Mutating a nanobody against a flavodoxin-like protein from a Bacillota bacterium

This site posed a problem of mixed chemistry: hydrophobic side chains lay among charged ones, beside a strand whose backbone offered hydrogen bonds. A binder had to cover the greasy surface without stranding the polar groups. The target was a flavodoxin-like domain-containing protein from a Bacillota bacterium. All structures and binding effects here were computed, and none was measured experimentally.

Target sequence: MRVLIMHSSEGKTTDLAQALQRSFEKEGSRTDLVSASASGSTPVSSAPYDLVCLVSSFSGLFKPKVPVEIDSILKRCTRLEGKKGAAFVPAKMGSTKALKVLMGLMEKQGVIVDYFSTLGSEADTQTAAKRLARSAR

Starting nanobody: QVKLEESGGGLVQAGGSLRLSCAASGRTFSDYRMGWFRQTPGKERELVAAISFVTGFAHYADSVKGRFTISRDNAKSTVYLQMNSLKPEDTAVYYCAAADMGSDYDYWGPGTQVTVSS

Folding the sequences together gives this model.
């Protein structure tokens, strides 16, 4: 399975995205990791990938917001219509509402979000990667 | 934990229609991604249709596009599958399934048989 992981630039979120990458590679997947803040506005193509993952930080409790860089990278990413996707946010207060915000952005680009979860630790990334690798078979 | 129960299956002639219902009981139906799967003997379950709990976006298997429609009614905790222009190839056990946060489709109903005669 080939996995694209796009993530927001906040440090803890970057660490979780890197842990998710390692967890997918332990399951035999090939991965590319892309920071939403990477320099240049180069389009990212989802076409080579079987799965697109978004790992995003957020702010706010009652009306959480994801960083504008996440919306931007989703709009720059091509061939998302019909792509299988997964959505992740850090585990903390407000995570459930933030996860719905992230999923809504992905669905507006036509992504079929088949998995969604909070990530509190590397163990959570291992659980997600194992489940997603089984589903792809 | 959610419990799912399908209804509306049965015997129908080719070209006919059926409407399947999936009643959900337990907590927070509105937070579950819902889907319909089907299985013929000797084959793996295949996704027929899925519906997002966030935007209501629906996705269909190519074999049923234009003939089947998935919908959900959160007030009634129910997911529907309207099956039109049925073909003998649609004969299968149809399962309702739900996915919670942190899982794929882990919750399943017992299934309902749909038989399409020629």

Numbering runs sequentially along each chain, without an antibody scheme. Initially, the nanobody's CDR2 lay against the target helix bearing K100, M103 and E107, while CDR3 followed the strand around F116. Binder D31 and D106 formed salt bridges with target K100 and R131, respectively. Each round was compared with the parent, the best design up to that point.

1. R33H, in CDR1, was expected to enhance affinity. The arginine had leaned on target V113 and formed a salt bridge with D114. Histidine gave up that bridge but hydrogen-bonded to the V113 backbone and rested against F116, while binder T55 and F57 gained contacts with target E107 and I112, respectively. The compact polar ring may have let the neighbouring loop settle closer. H33 was carried forward.

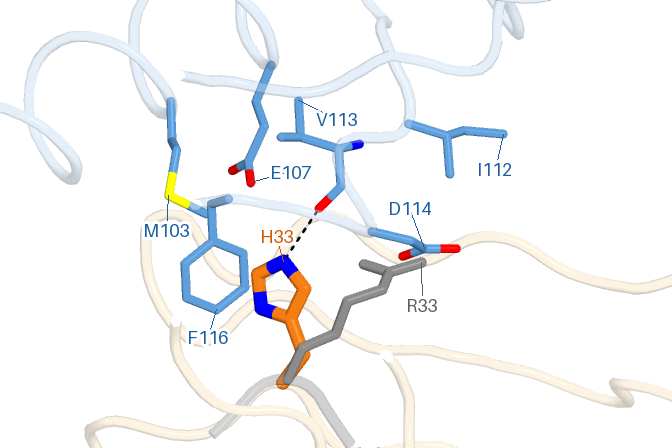
R33H near target V113, D114 and F116, with the old side chain gray, the new one orange and target residues blue. Only one of the repeated predictions is pictured each time, with dashes for its possible hydrogen bonds; the description keeps to bonds found in a majority of the models.

2. F53L, in CDR2, was predicted to be very harmful. Phenylalanine had covered target K100, M103 and F116, whereas leucine held no lasting contact. Binder H33 and T55 also each lost a hydrogen bond, suggesting that the ring helped seat its neighbours.

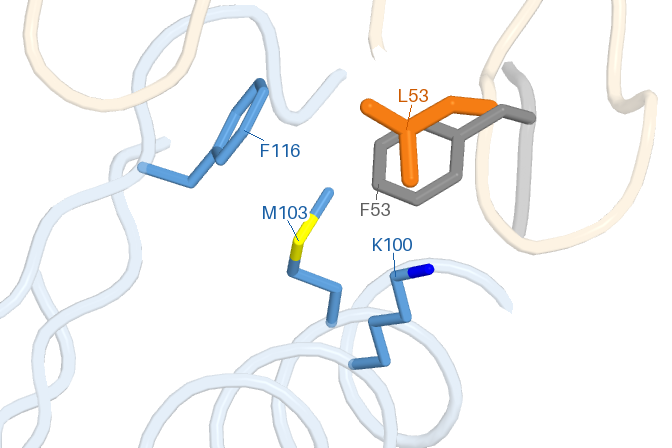
F53L beside target K100, M103 and F116.

3. G102Q with S103V, in CDR3, was far inferior by the score. The glycine backbone had hydrogen-bonded to target Y115 and F116; glutamine only grazed the strand. Valine met target R131 more closely than serine had, and binder M101 traded target S117 for T96. Lost backbone pairing was a plausible cause, though this round could not separate the mutations.

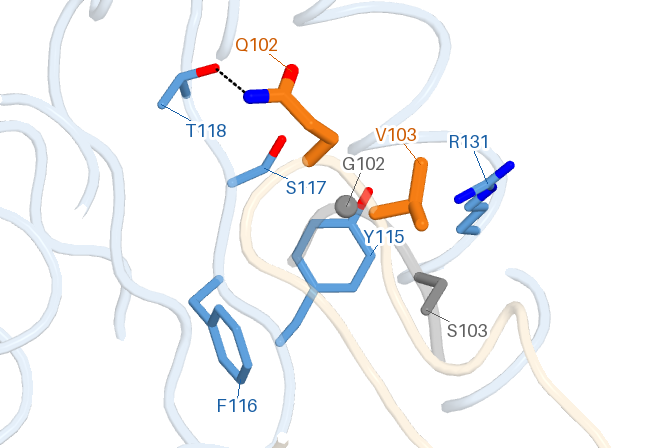
G102Q and S103V with target Y115, F116, S117, T118 and R131.

4. H33F in CDR1, together with Y105R in CDR3, was expected to reduce affinity sharply. No reliable binding mode emerged. Phenylalanine lacked histidine's means of hydrogen-bonding to target V113, and arginine added charge where tyrosine had only brushed target D114. Either could have been responsible.

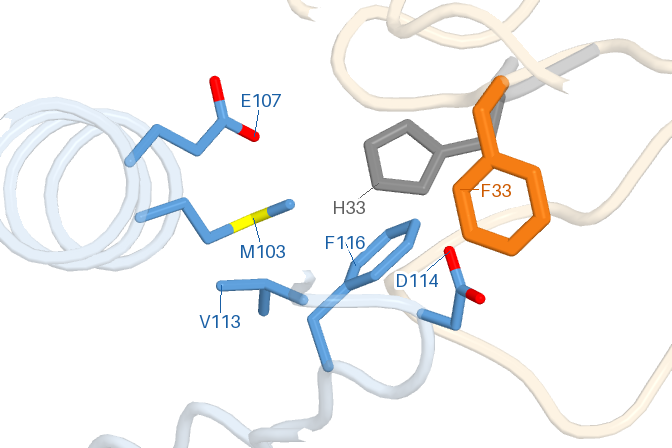
H33F laid onto the earlier design's pose, near target V113, D114 and F116.

5. M101N, in CDR3, was predicted to do severe harm. Methionine had lain across target L99, F116 and S117, and the variant could not be placed with confidence. A short polar amide was probably a poor cover for this largely hydrophobic patch.

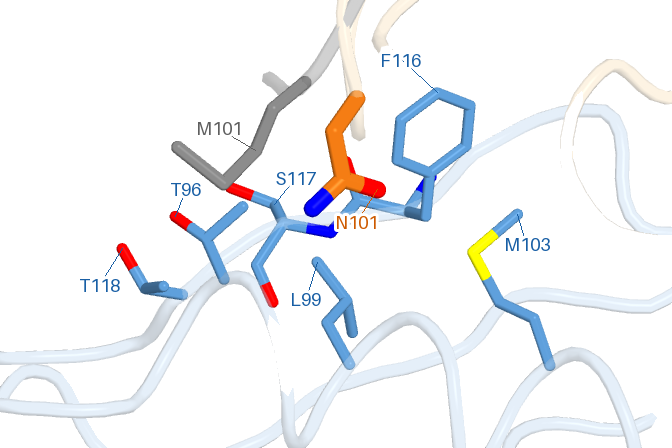
M101N laid onto the earlier design's pose, near target L99, F116 and S117.

6. The CDR2 pair S52N and T55R scored far below the parent. Both original hydroxyls had hydrogen-bonded to target E107, as had the T55 backbone. Although arginine could in principle pair with glutamate, the modelled complex became uncertain. Crowding seemed plausible, but neither mutation could be singled out.

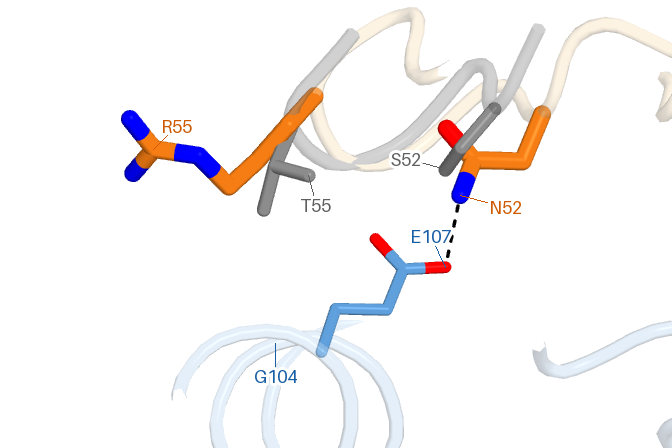
S52N and T55R beside target G104 and E107.

7. S52Y alone, in CDR2, was expected to weaken binding greatly, and it yielded no dependable complex. Tyrosine kept a hydroxyl but carried it on a long, bulky ring, probably too far out to reproduce serine's hydrogen bond to target E107.

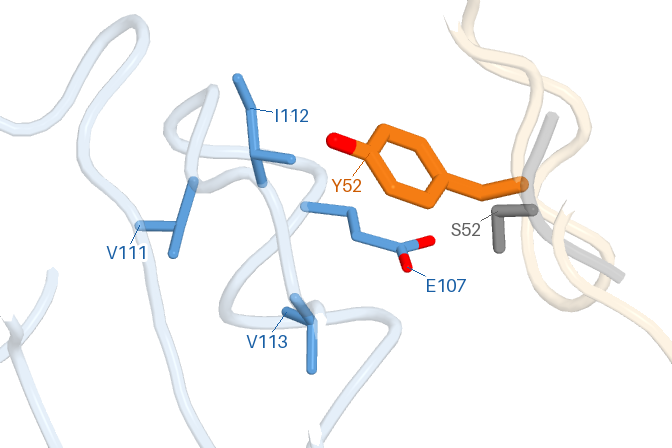
S52Y with target E107, V111, I112 and V113.

8. F53V, in CDR2, was far inferior by the score, leaving the binding geometry unresolved. Valine had even less reach than leucine toward target K100, M103 and F116. Together, the two substitutions suggested that hydrophobicity was insufficient without the ring's breadth.

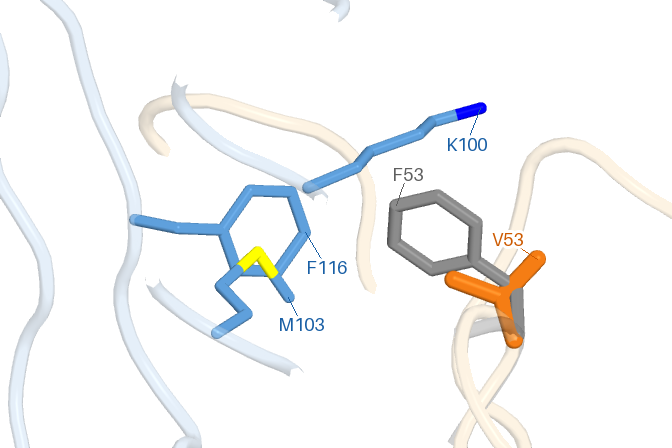
F53V near target K100, M103 and F116.

9. For M101H, in CDR3, the prediction was a large loss of affinity, with no trustworthy pose. Histidine offered more bulk than asparagine but was rigid and polar. Both results fitted a preference for a flexible, nonpolar chain over target L99 and F116.

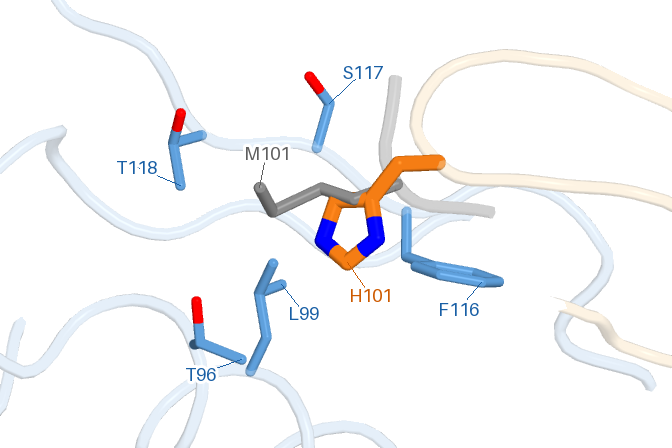
M101H among target T96, L99, F116, S117 and T118.

10. G102Q by itself, in CDR3, was predicted to be very harmful. The model found no convincing arrangement to replace glycine's backbone bonds to target Y115 and F116. This mutation was therefore sufficient for a large loss without S103V, perhaps because a side chain obstructed the close approach to the strand.

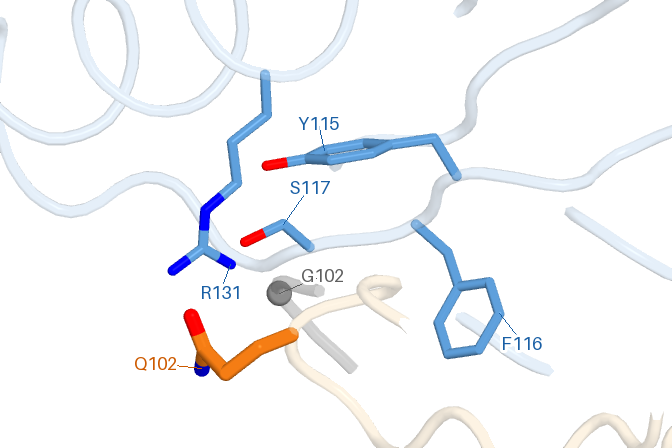
G102Q beside target Y115, F116, S117 and R131.

11. F57Y, in CDR2, was expected to reduce affinity. Phenylalanine had rested against target E107, G110 and I112; tyrosine lost those contacts and hydrogen-bonded to target E81 instead. The added hydroxyl apparently drew the ring away, gaining less than it gave up.

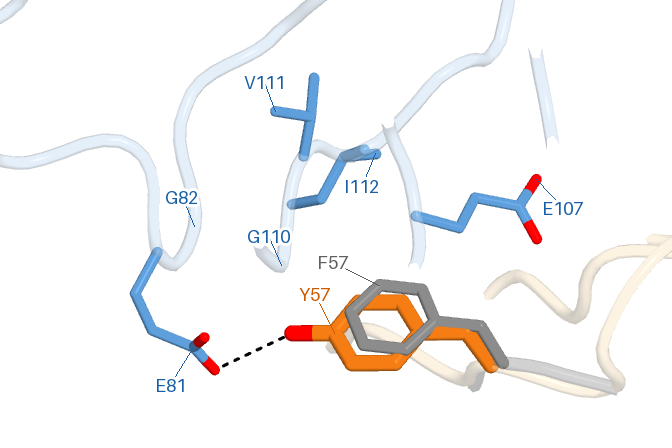
F57Y with target E81, E107, G110 and I112.

12. V54L with T55D, in CDR2, was far inferior by the score, and its placement was unreliable. Valine had touched target K100 and M103, while threonine had bonded to E107. Aspartate could have repelled that glutamate, or leucine could have crowded the helix; their effects were not separated.

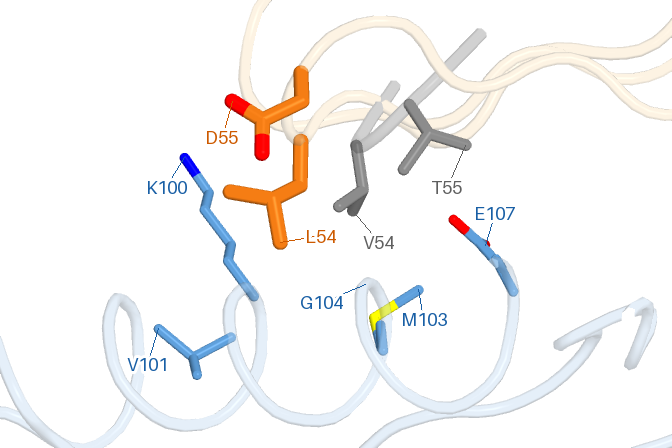
V54L and T55D near target K100, M103, G104 and E107.

13. A99Q, in CDR3, was predicted to be helpful. Alanine had scarcely reached target F116. Glutamine lay against that ring and hydrogen-bonded to the backbone of target D114, apparently filling spare room while satisfying a polar group. Q99 joined H33 in the parent.

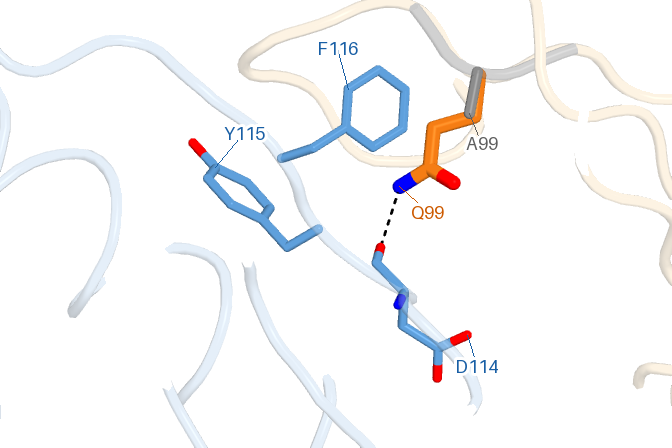
A99Q beside target D114, Y115 and F116.

14. F57M in CDR2, combined with D100E in CDR3, was superior by the score. Methionine kept phenylalanine's contacts with target E107, G110 and I112, so an aromatic ring seemed dispensable there. Glutamate, like aspartate, only skimmed target F116. The contacts did not explain the gain, and neither mutation could take sole credit. Both were kept.

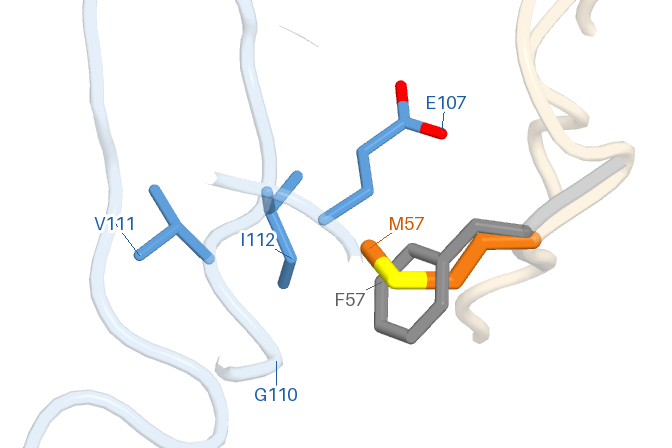
F57M with target E107, G110, V111 and I112.

15. Q99W, in CDR3, was expected to lower affinity. Tryptophan retained glutamine's interactions and added packing against target D114, to which binder H59 also gained a hydrogen bond. However, binder G102 lost its backbone bond to target Y115. The large ring may have nudged CDR3 off the strand, and Q99 stayed.

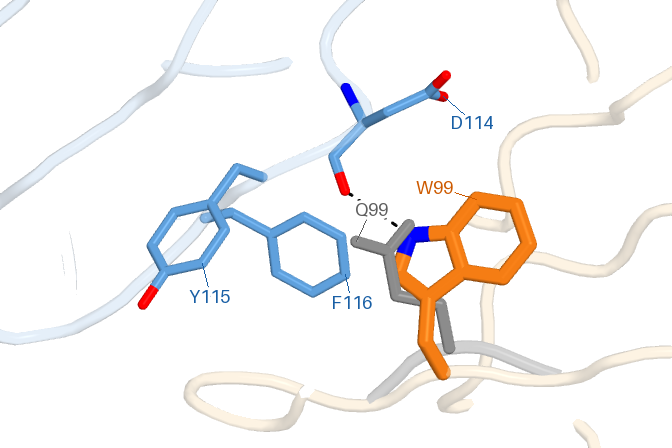
Q99W near target D114, Y115 and F116.

16. G102V, in CDR3, was predicted to be very harmful. The parent's glycine had made backbone hydrogen bonds to target Y115, F116 and R131, and valine preserved only the one to F116. As with glutamine, the likely difficulty was too little room for a side chain, or a backbone conformation that favored glycine.

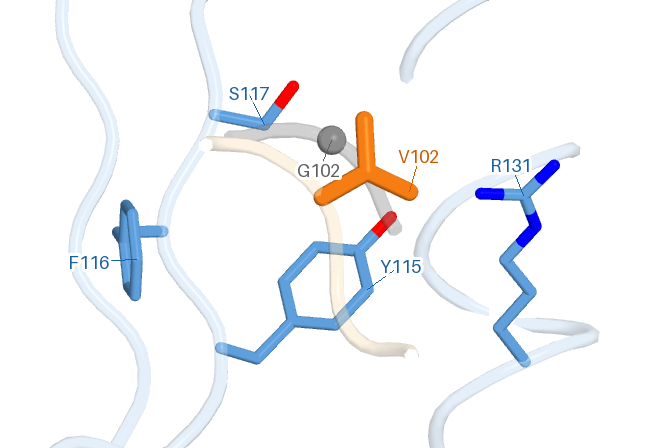
G102V beside target Y115, F116, S117 and R131.

The best design came from round 14 and carried R33H, F57M, A99Q and D100E. It was far superior to the start by the score, with a confidently predicted interface that also included salt bridges from binder framework E44 to target R137 and from binder D104 to target R134.

Final nanobody: QVKLEESGGGLVQAGGSLRLSCAASGRTFSDYHMGWFRQTPGKERELVAAISFVTGMAHYADSVKGRFTISRDNAKSTVYLQMNSLKPEDTAVYYCAAQEMGSDYDYWGPGTQVTVSS

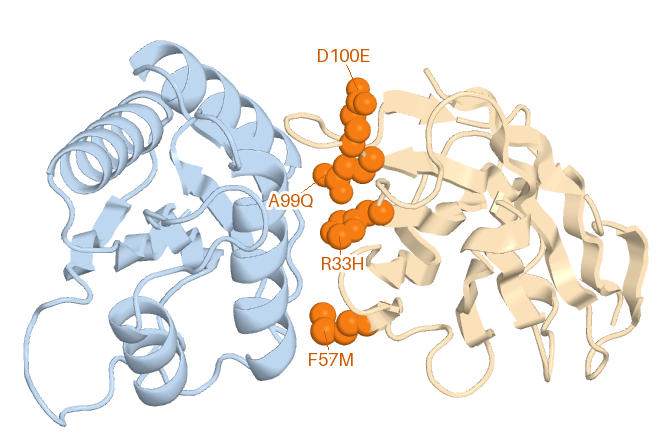
The final complex, with the target pale blue, the binder pale orange and side chains that differ from the start as orange spheres.

The predictions favored a binder that gathered around target F116 while staying close to its strand. That meant a broad aromatic ring at binder position 53, a flexible hydrophobic methionine at 101 and glycine at 102 for backbone pairing. Histidine at 33 and glutamine at 99 each combined contact with F116 and a hydrogen bond to the adjoining target backbone. Small hydroxyl residues at binder 52 and 55 suited target E107, though 55 was never changed alone, and a nonpolar side chain at 57 suited the surface around target I112. Acidic binder residues met the target's basic ones, but those salt bridges went untested.

The predictions argued against smaller aliphatic residues at 53, polar replacements at 101, side chains at 102, bulk at 52 or 99, and tyrosine at 57. New contacts were generally a poor trade when they displaced existing packing or backbone hydrogen bonds.